How does a nanobody hold on to a helix where oily side chains sit among charged ones? Covering a hydrophobic patch pays, but covering the charges beside it strips away their water, and they need partners in return. That is the problem posed by this site on a DUF1697 domain-containing protein from Methanobacterium.

Target sequence: MTTYISMVRGINVGSKRIKMADLRDIYTFLGFKPVKTYIQSGNVIFKSNIDDPDELGQRIAQKIFETYNYHVEIVIRTMEELKTVVQSCPFGNKEVEYLHVTFLSAIPGGDRVRSIDMENINGIKSTEEFKLLSKEIYLYLPEGYGRTKLNNNFFEKKLGLNATTRNWKTVNKLLEIAESL

Starting nanobody: QVQLVESGGGLVQAGGSLRLSCAASGRTLDDYSVGWFRQAPGKEREIVGAINASGVIKYYADSVRGRVTISRDYAQNTVYLQMNSLKPEDTAVYYCAASGGRSAFETLLSGGADYWGQGTQVTVSS

Structure prediction before any mutation:
Amino acid sequence: MTTYISMVRGINVGSKRIKMADLRDIYTFLGFKPVKTYIQSGNVIFKSNIDDPDELGQRIAQKIFETYNYHVEIVIRTMEELKTVVQSCPFGNKEVEYLHVTFLSAIPGGDRVRSIDMENINGIKSTEEFKLLSKEIYLYLPEGYGRTKLNNNFFEKKLGLNATTRNWKTVNKLLEIAESL
Amino acid sequence: QVQLVESGGGLVQAGGSLRLSCAASGRTLDDYSVGWFRQAPGKEREIVGAINASGVIKYYADSVRGRVTISRDYAQNTVYLQMNSLKPEDTAVYYCAASGGRSAFETLLSGGADYWGQGTQVTVSS
Repeated sequence: MTTYISMVRGINVGSKRIKMADLRDIYTFLGFKPVKTYIQSGNVIFKSNIDDPDELGQRIAQKIFETYNYHVEIVIRTMEELKTVVQSCPFGNKEVEYLHVTFLSAIPGGDRVRSIDMENINGIKSTEEFKLLSKEIYLYLPEGYGRTKLNNNFFEKKLGLNATTRNWKTVNKLLEIAESL
Repeated sequence: QVQLVESGGGLVQAGGSLRLSCAASGRTLDDYSVGWFRQAPGKEREIVGAINASGVIKYYADSVRGRVTISRDYAQNTVYLQMNSLKPEDTAVYYCAASGGRSAFETLLSGGADYWGQGTQVTVSS
């Protein structure tokens, strides 16, 4: 039985409203238990015997669609993958309140990665940094996430993948919950 | 404390329909998930279905899927089990059960509950 973290994109920040109790019951309905949520932003930690993250994401998205008529994107990691994400952060000497991680739905193609590197100067503030490692983009944003060009839409357009971003405090809390589940 | 009283059981012919009611007293069921269970002679008690507190999520066991519907009436503090196309193997004592708290729905799907009714007999003749 594997421990997973799923990040359901775009709920409770706009028109797509789901109570956290009902979201947990959706995962329970699917046989994914035990289950916990963290804050209102679609972070769900659960266990499953299913080894295929794409199947997990499809079943969750389908149940949400059947229940609410919402089309949602879901990014999934194992607890071990999230542990590696935390351990691999390249910004060890930076203030943690300015760190974010963008989680991608897959490993981006090499041509797409090079296009981001070629554009890193234009429109990016001199104080901002990012580093793509595997399926994650680490962000150092000393002027905050709300003002940055380095958002989900930017990376999704450049990489052709789904993206969701969490601040560093949330990433570490999700790992803590997963390790204690 | 919550007290659960089932009603609506009885004898019915195969192919027939029956509606069970679970009336609660003592507290409202508004914050409770509610399940229906059954126990046939010589068998272990098994879940028939469950409805979570908000009524948004409903679960049905494979043996009854497509033939039963759970609904809630919050004003009457009552949960219903509508059973259609009844078969002799549906013969059992049917129990209403309620669970509260953060893991209420999961508790029901695992076969447990905070409160149980006394049960009502359903007998399906051929």

All structures and outcomes here come from computer prediction, so real binding may differ. Numbering runs sequentially along each chain, without an antibody scheme. Every swap is made in the nanobody, on the best design so far, called the incumbent.

## Round 1: Y59W

Problem: The nanobody's Tyr59, in CDR2, rests against the target's Phe29. What does Y59W do?

Solution: Predicted affinity rises, and the variant becomes the incumbent. Trp59 meets the same phenylalanine, probably covering it better with its larger ring system.

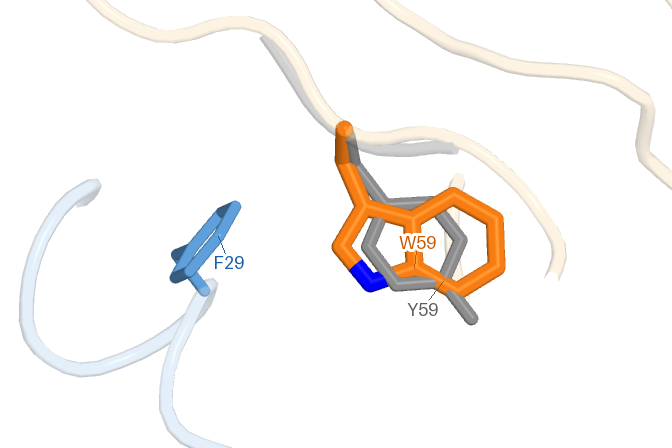
Y59W beside the target's Phe29, with the old side chain gray, the new one orange and target residues blue. Here and below, any dashes link polar atoms that lie close in one sampled model; only those that persist from model to model count as bonds in the text.

## Round 2: S54D and R102N

Problem: Ser54 in CDR2 hydrogen-bonds to the target's Asp22, while Arg102 in CDR3 lies near the target's like-charged Arg24. How do S54D and R102N fare together?

Solution: They rank far worse, with no reliable placement of the nanobody. Repulsion between Asp54 and the target's Asp22 is plausible, but the swaps cannot be separated.

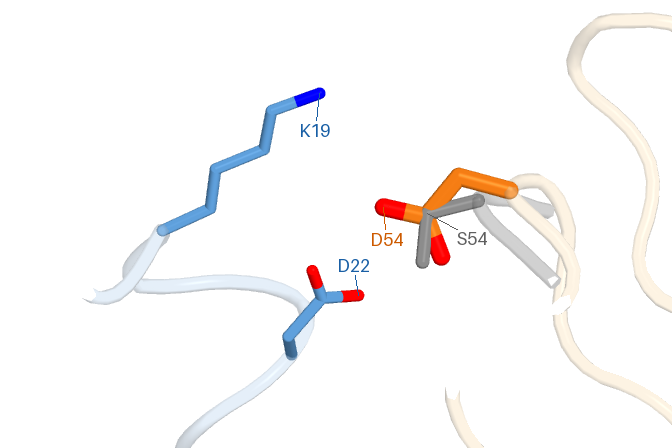
S54D near the target's Lys19 and Asp22.

## Round 3: I57Q

Problem: Ile57 in CDR2 nestles against the target's Asp25, Ile26 and Phe29. Can I57Q fill that role?

Solution: Predicted affinity falls sharply, and the binding mode becomes uncertain. A polar amide likely makes a poor substitute for branched hydrocarbon on this largely oily patch.

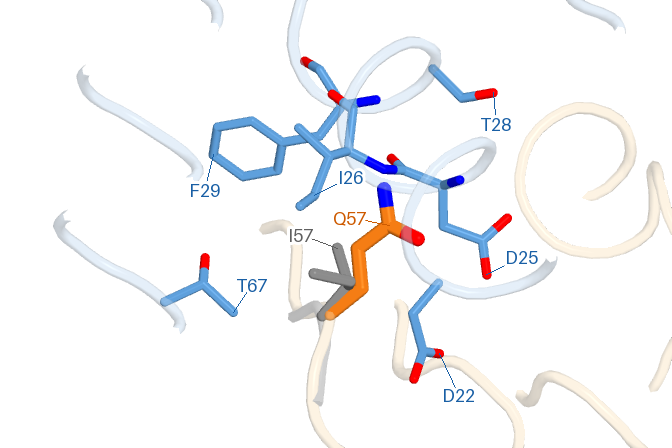
I57Q overlaid on the earlier pose, near the target's Asp25, Ile26 and Phe29.

## Round 4: S54Y

Problem: Ser54 offers a small hydroxyl to the target's Asp22. What happens with the bigger side chain of S54Y?

Solution: The swap is predicted to be strongly deleterious. Tyr54 lies against the target's Lys19 and Asp22, but the hydrogen bond is gone, presumably because the ring carries the hydroxyl too far out.

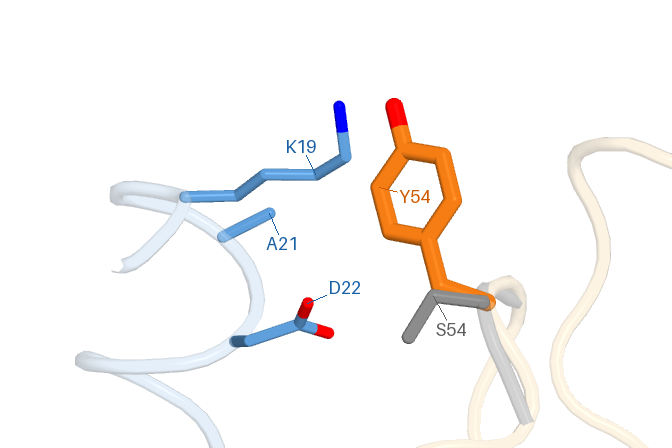
S54Y with the target's Lys19, Ala21 and Asp22.

## Round 5: F105L

Problem: Phe105 in CDR3 covers the target's Asp25, Thr28 and Phe29. Does F105L change the picture?

Solution: It is predicted to be roughly neutral, so the incumbent keeps Phe105. Leucine still meets the target's Asp25 and Thr28 but misses Phe29, and the nanobody's Glu106 loses touch with Thr28. Hydrophobic bulk seems sufficient here, even without a ring.

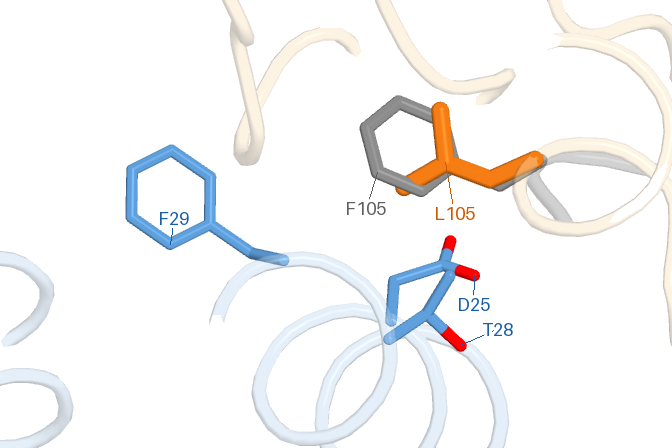
F105L against the target's Asp25, Thr28 and Phe29.

## Round 6: I57W and E106Q

Problem: Ile57 sits on the target's Asp25, Ile26 and Phe29, and Glu106 in CDR3 on its Thr28 and Lys33. What comes of I57W with E106Q?

Solution: The pair ranks far worse and yields no dependable complex. Tryptophan may be too bulky, and glutamine gives up a negative charge beside the target's lysine. Either could be responsible.

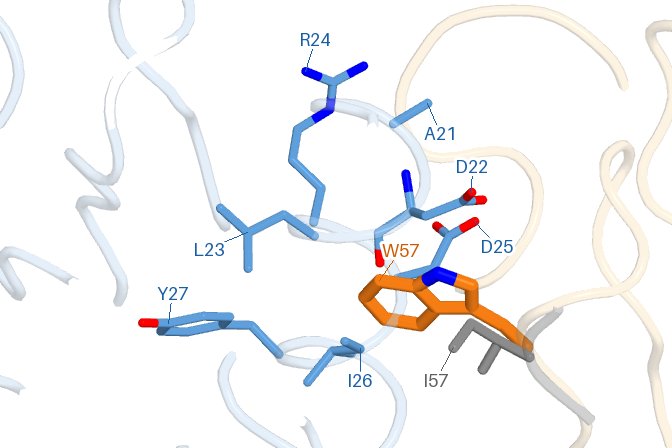
I57W superimposed on the earlier pose, by the target's helix from Ala21 to Tyr27.

## Round 7: S54N

Problem: Ser54 is a hydrogen-bond partner for the target's Asp22. Would the amide of S54N serve?

Solution: Predicted affinity is lower. Asn54 keeps the bond and also packs against the target's Asp22, so the contacts do not explain the loss. The amide may simply fit less comfortably than a compact hydroxyl.

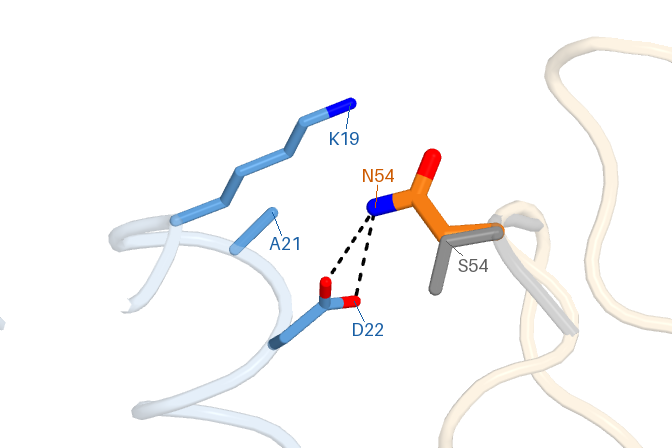
S54N alongside the target's Lys19, Ala21 and Asp22.

## Round 8: W59Y and R102P

Problem: Trp59 leans on the target's Phe29, and Arg102 sits near its Arg24. Where do W59Y and R102P leave the design?

Solution: It ranks worse. Tyr59 still contacts the target's Phe29, while Pro102 only grazes Arg24. Undoing the gain from round 1 could account for the drop, leaving proline's own effect unclear.

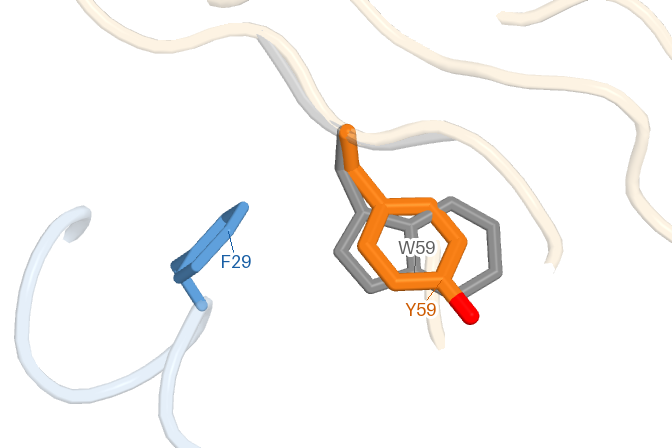
W59Y next to the target's Phe29.

## Round 9: S54T and R102Y

Problem: Ser54 bonds to the target's Asp22, and Arg102 brings positive charge close to its Arg24. What is the effect of S54T with R102Y?

Solution: Predicted affinity is higher, and both swaps enter the incumbent. Thr54 retains the hydrogen bond and adds packing on the target's Asp22. Tyr102 lies against the target's Arg24 and Lys36 and hydrogen-bonds to the backbone of Thr37. Elsewhere, the nanobody's Glu106 gains contact with the target's Pro34, and Phe105 loses Phe29.

Trading charge repulsion for packing and a hydrogen bond is an appealing explanation, though neither swap is tested alone.

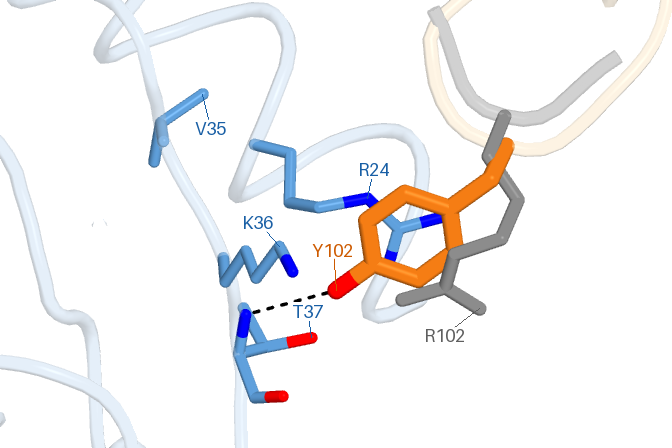
R102Y with the target's Arg24, Val35, Lys36 and Thr37.

## Round 10: K58T

Problem: Lys58 in CDR2 just brushes the target's Phe29. Does K58T matter?

Solution: The ranking is essentially unchanged, and Lys58 stays. Threonine is equally marginal, suggesting that this side chain contributes little to the interface.

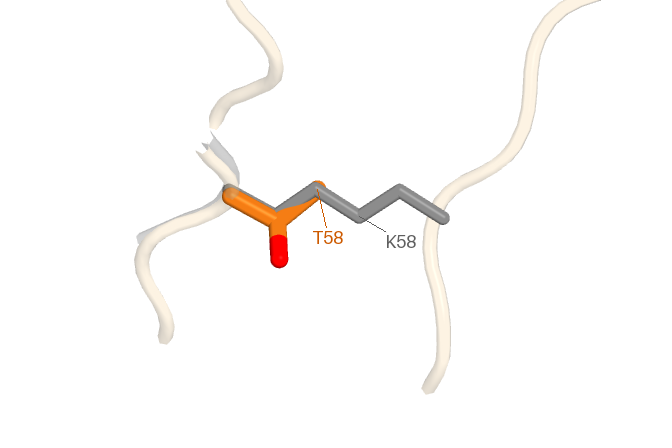
K58T, with no target residue close enough to draw.

## Round 11: L109E

Problem: In the incumbent, Leu109 of CDR3 lightly touches the target's Thr28 and Lys33. What does L109E bring?

Solution: Predicted affinity falls steeply, even though Glu109 forms a salt bridge with the target's Lys33. The contacts alone do not explain this. Perhaps the ion pair cannot repay the cost of shedding water, or leucine helps support the loop.

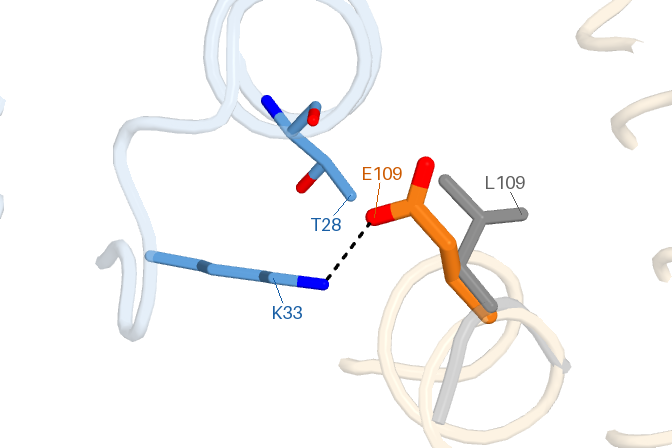
L109E near the target's Thr28 and Lys33.

## Round 12: F105R

Problem: Phe105 now lies over the target's Asp25 and Thr28. How does F105R suit that spot?

Solution: It is predicted to be highly deleterious, and no convincing pose emerges. Arginine could in principle pair with the aspartate, but given leucine's acceptable showing, the position appears to favor a nonpolar group.

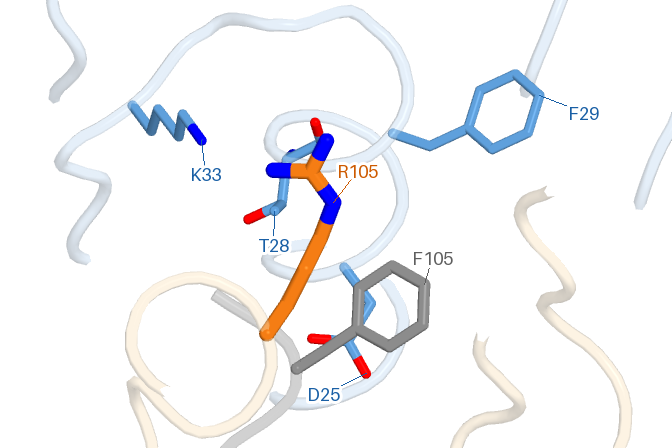
F105R placed on the earlier pose, near the target's Asp25, Thr28, Phe29 and Lys33.

## Round 13: W59M and L109Q

Problem: Trp59 contacts the target's Phe29, and Leu109 skims its Thr28 and Lys33. What follows from W59M plus L109Q?

Solution: The variant ranks far worse. Met59 still reaches the target's Phe29, while Gln109 makes only faint contact with Thr28, Phe29 and Lys33. Losing a broad ring and making position 109 polar could both hurt, in unknown proportions.

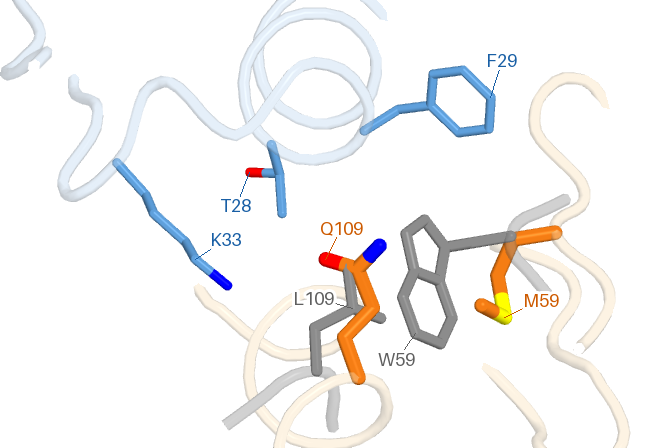
W59M and L109Q around the target's Thr28, Phe29 and Lys33.

## Round 14: I57D

Problem: Ile57 packs against the target's Asp25, Ile26 and Phe29. How is the carboxylate of I57D received?

Solution: Predicted affinity is much lower, with no trustworthy docking. Aspartate likely forfeits the hydrophobic contact while putting negative charge near the target's Asp25.

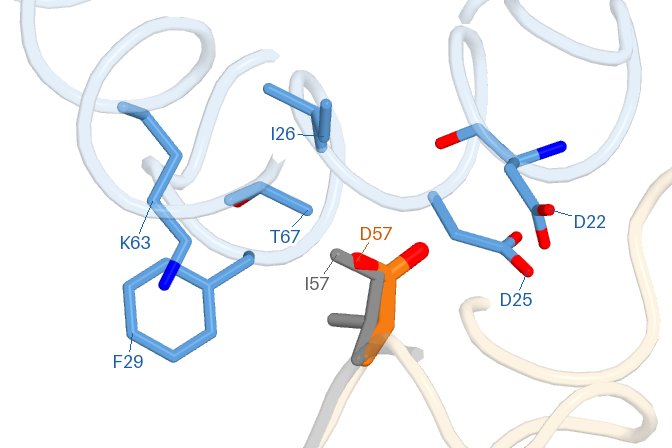
I57D overlaid on the earlier pose, among target residues including Asp25, Ile26 and Phe29.

## Round 15: V56Y and I57S

Problem: Val56 in CDR2 touches the target's Asp22, and Ile57 its Asp25, Ile26 and Phe29. What do V56Y and I57S do together?

Solution: They rank far worse, leaving the nanobody's placement uncertain. Serine probably leaves the oily patch uncovered, consistent with the other polar swaps at 57. Tyrosine's contribution is unresolved.

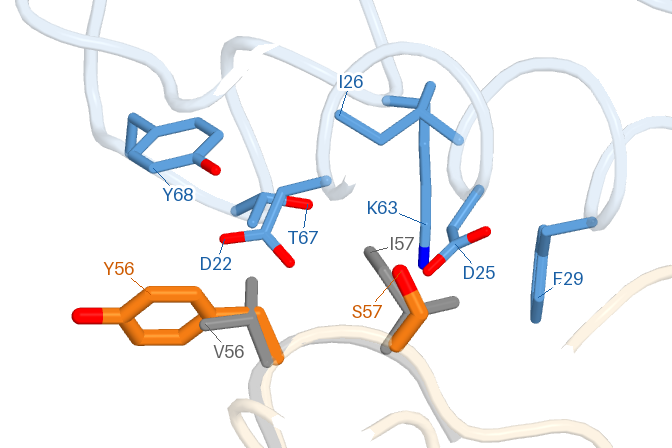
V56Y and I57S superimposed on the earlier pose, near the target's Asp22, Asp25, Ile26, Phe29 and Tyr68.

## Round 16: Y102E and F105H

Problem: Tyr102 engages the target's Arg24, Lys36 and Thr37 backbone, while Phe105 covers its Asp25 and Thr28. How do Y102E and F105H compare?

Solution: Predicted affinity falls a long way, and the complex cannot be placed with confidence. Glutamate complements the nearby positive charges but lacks tyrosine's ring and reach, and histidine is more polar than phenylalanine. Either change may be to blame.

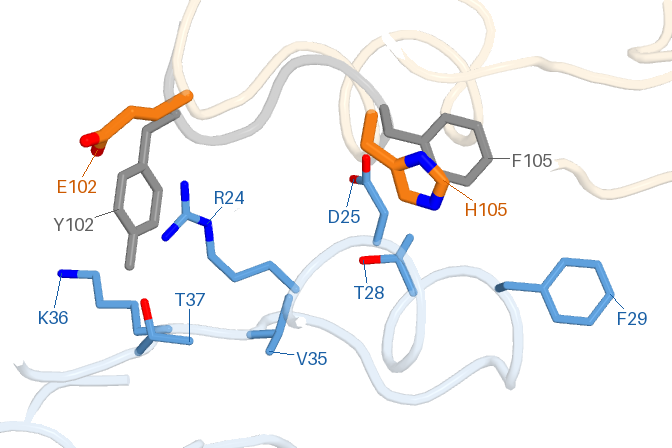
Y102E and F105H by target residues including Arg24, Asp25, Thr28, Lys36 and Thr37.

## What this target wants

The best design is the incumbent from round 9, carrying S54T, Y59W and R102Y. It ranks better than the start and has a confidently predicted interface.

Final nanobody: QVQLVESGGGLVQAGGSLRLSCAASGRTLDDYSVGWFRQAPGKEREIVGAINATGVIKWYADSVRGRVTISRDYAQNTVYLQMNSLKPEDTAVYYCAASGGYSAFETLLSGGADYWGQGTQVTVSS

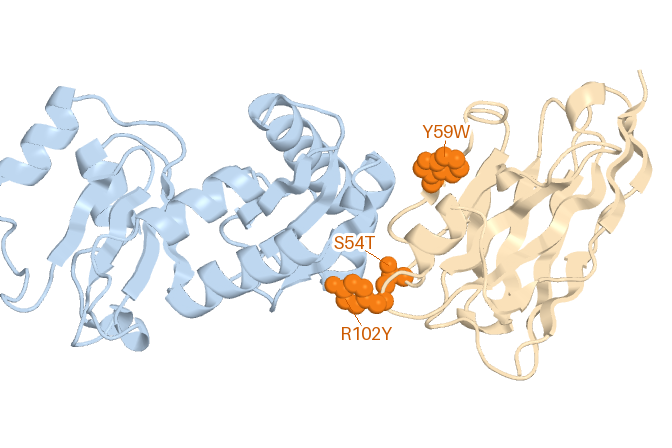
The final complex, with the target pale blue, the nanobody pale orange and the changed side chains as orange spheres.

The predictions favor hydrophobic cover for the target's helix. That means Ile57 over the target's Ile26 and Phe29, a broad ring such as Trp59 beside it, and phenylalanine or leucine at nanobody position 105 over the target's Asp25 and Thr28.

Around that core, they favor a small hydroxyl side chain at 54 for the target's Asp22, and Tyr102 reaching toward its Arg24, Lys36 and Thr37 backbone, though the evidence for Thr54 and Tyr102 is shared. The nanobody's Asn52, never varied, bonds to the target's Asp22 and Asp25, while Val56 and Glu106 add packing.

The predictions argue against polar side chains at 57, a large ring or an amide at 54, and charge at 105 or 109. At this site, a new salt bridge is no guarantee of higher predicted affinity.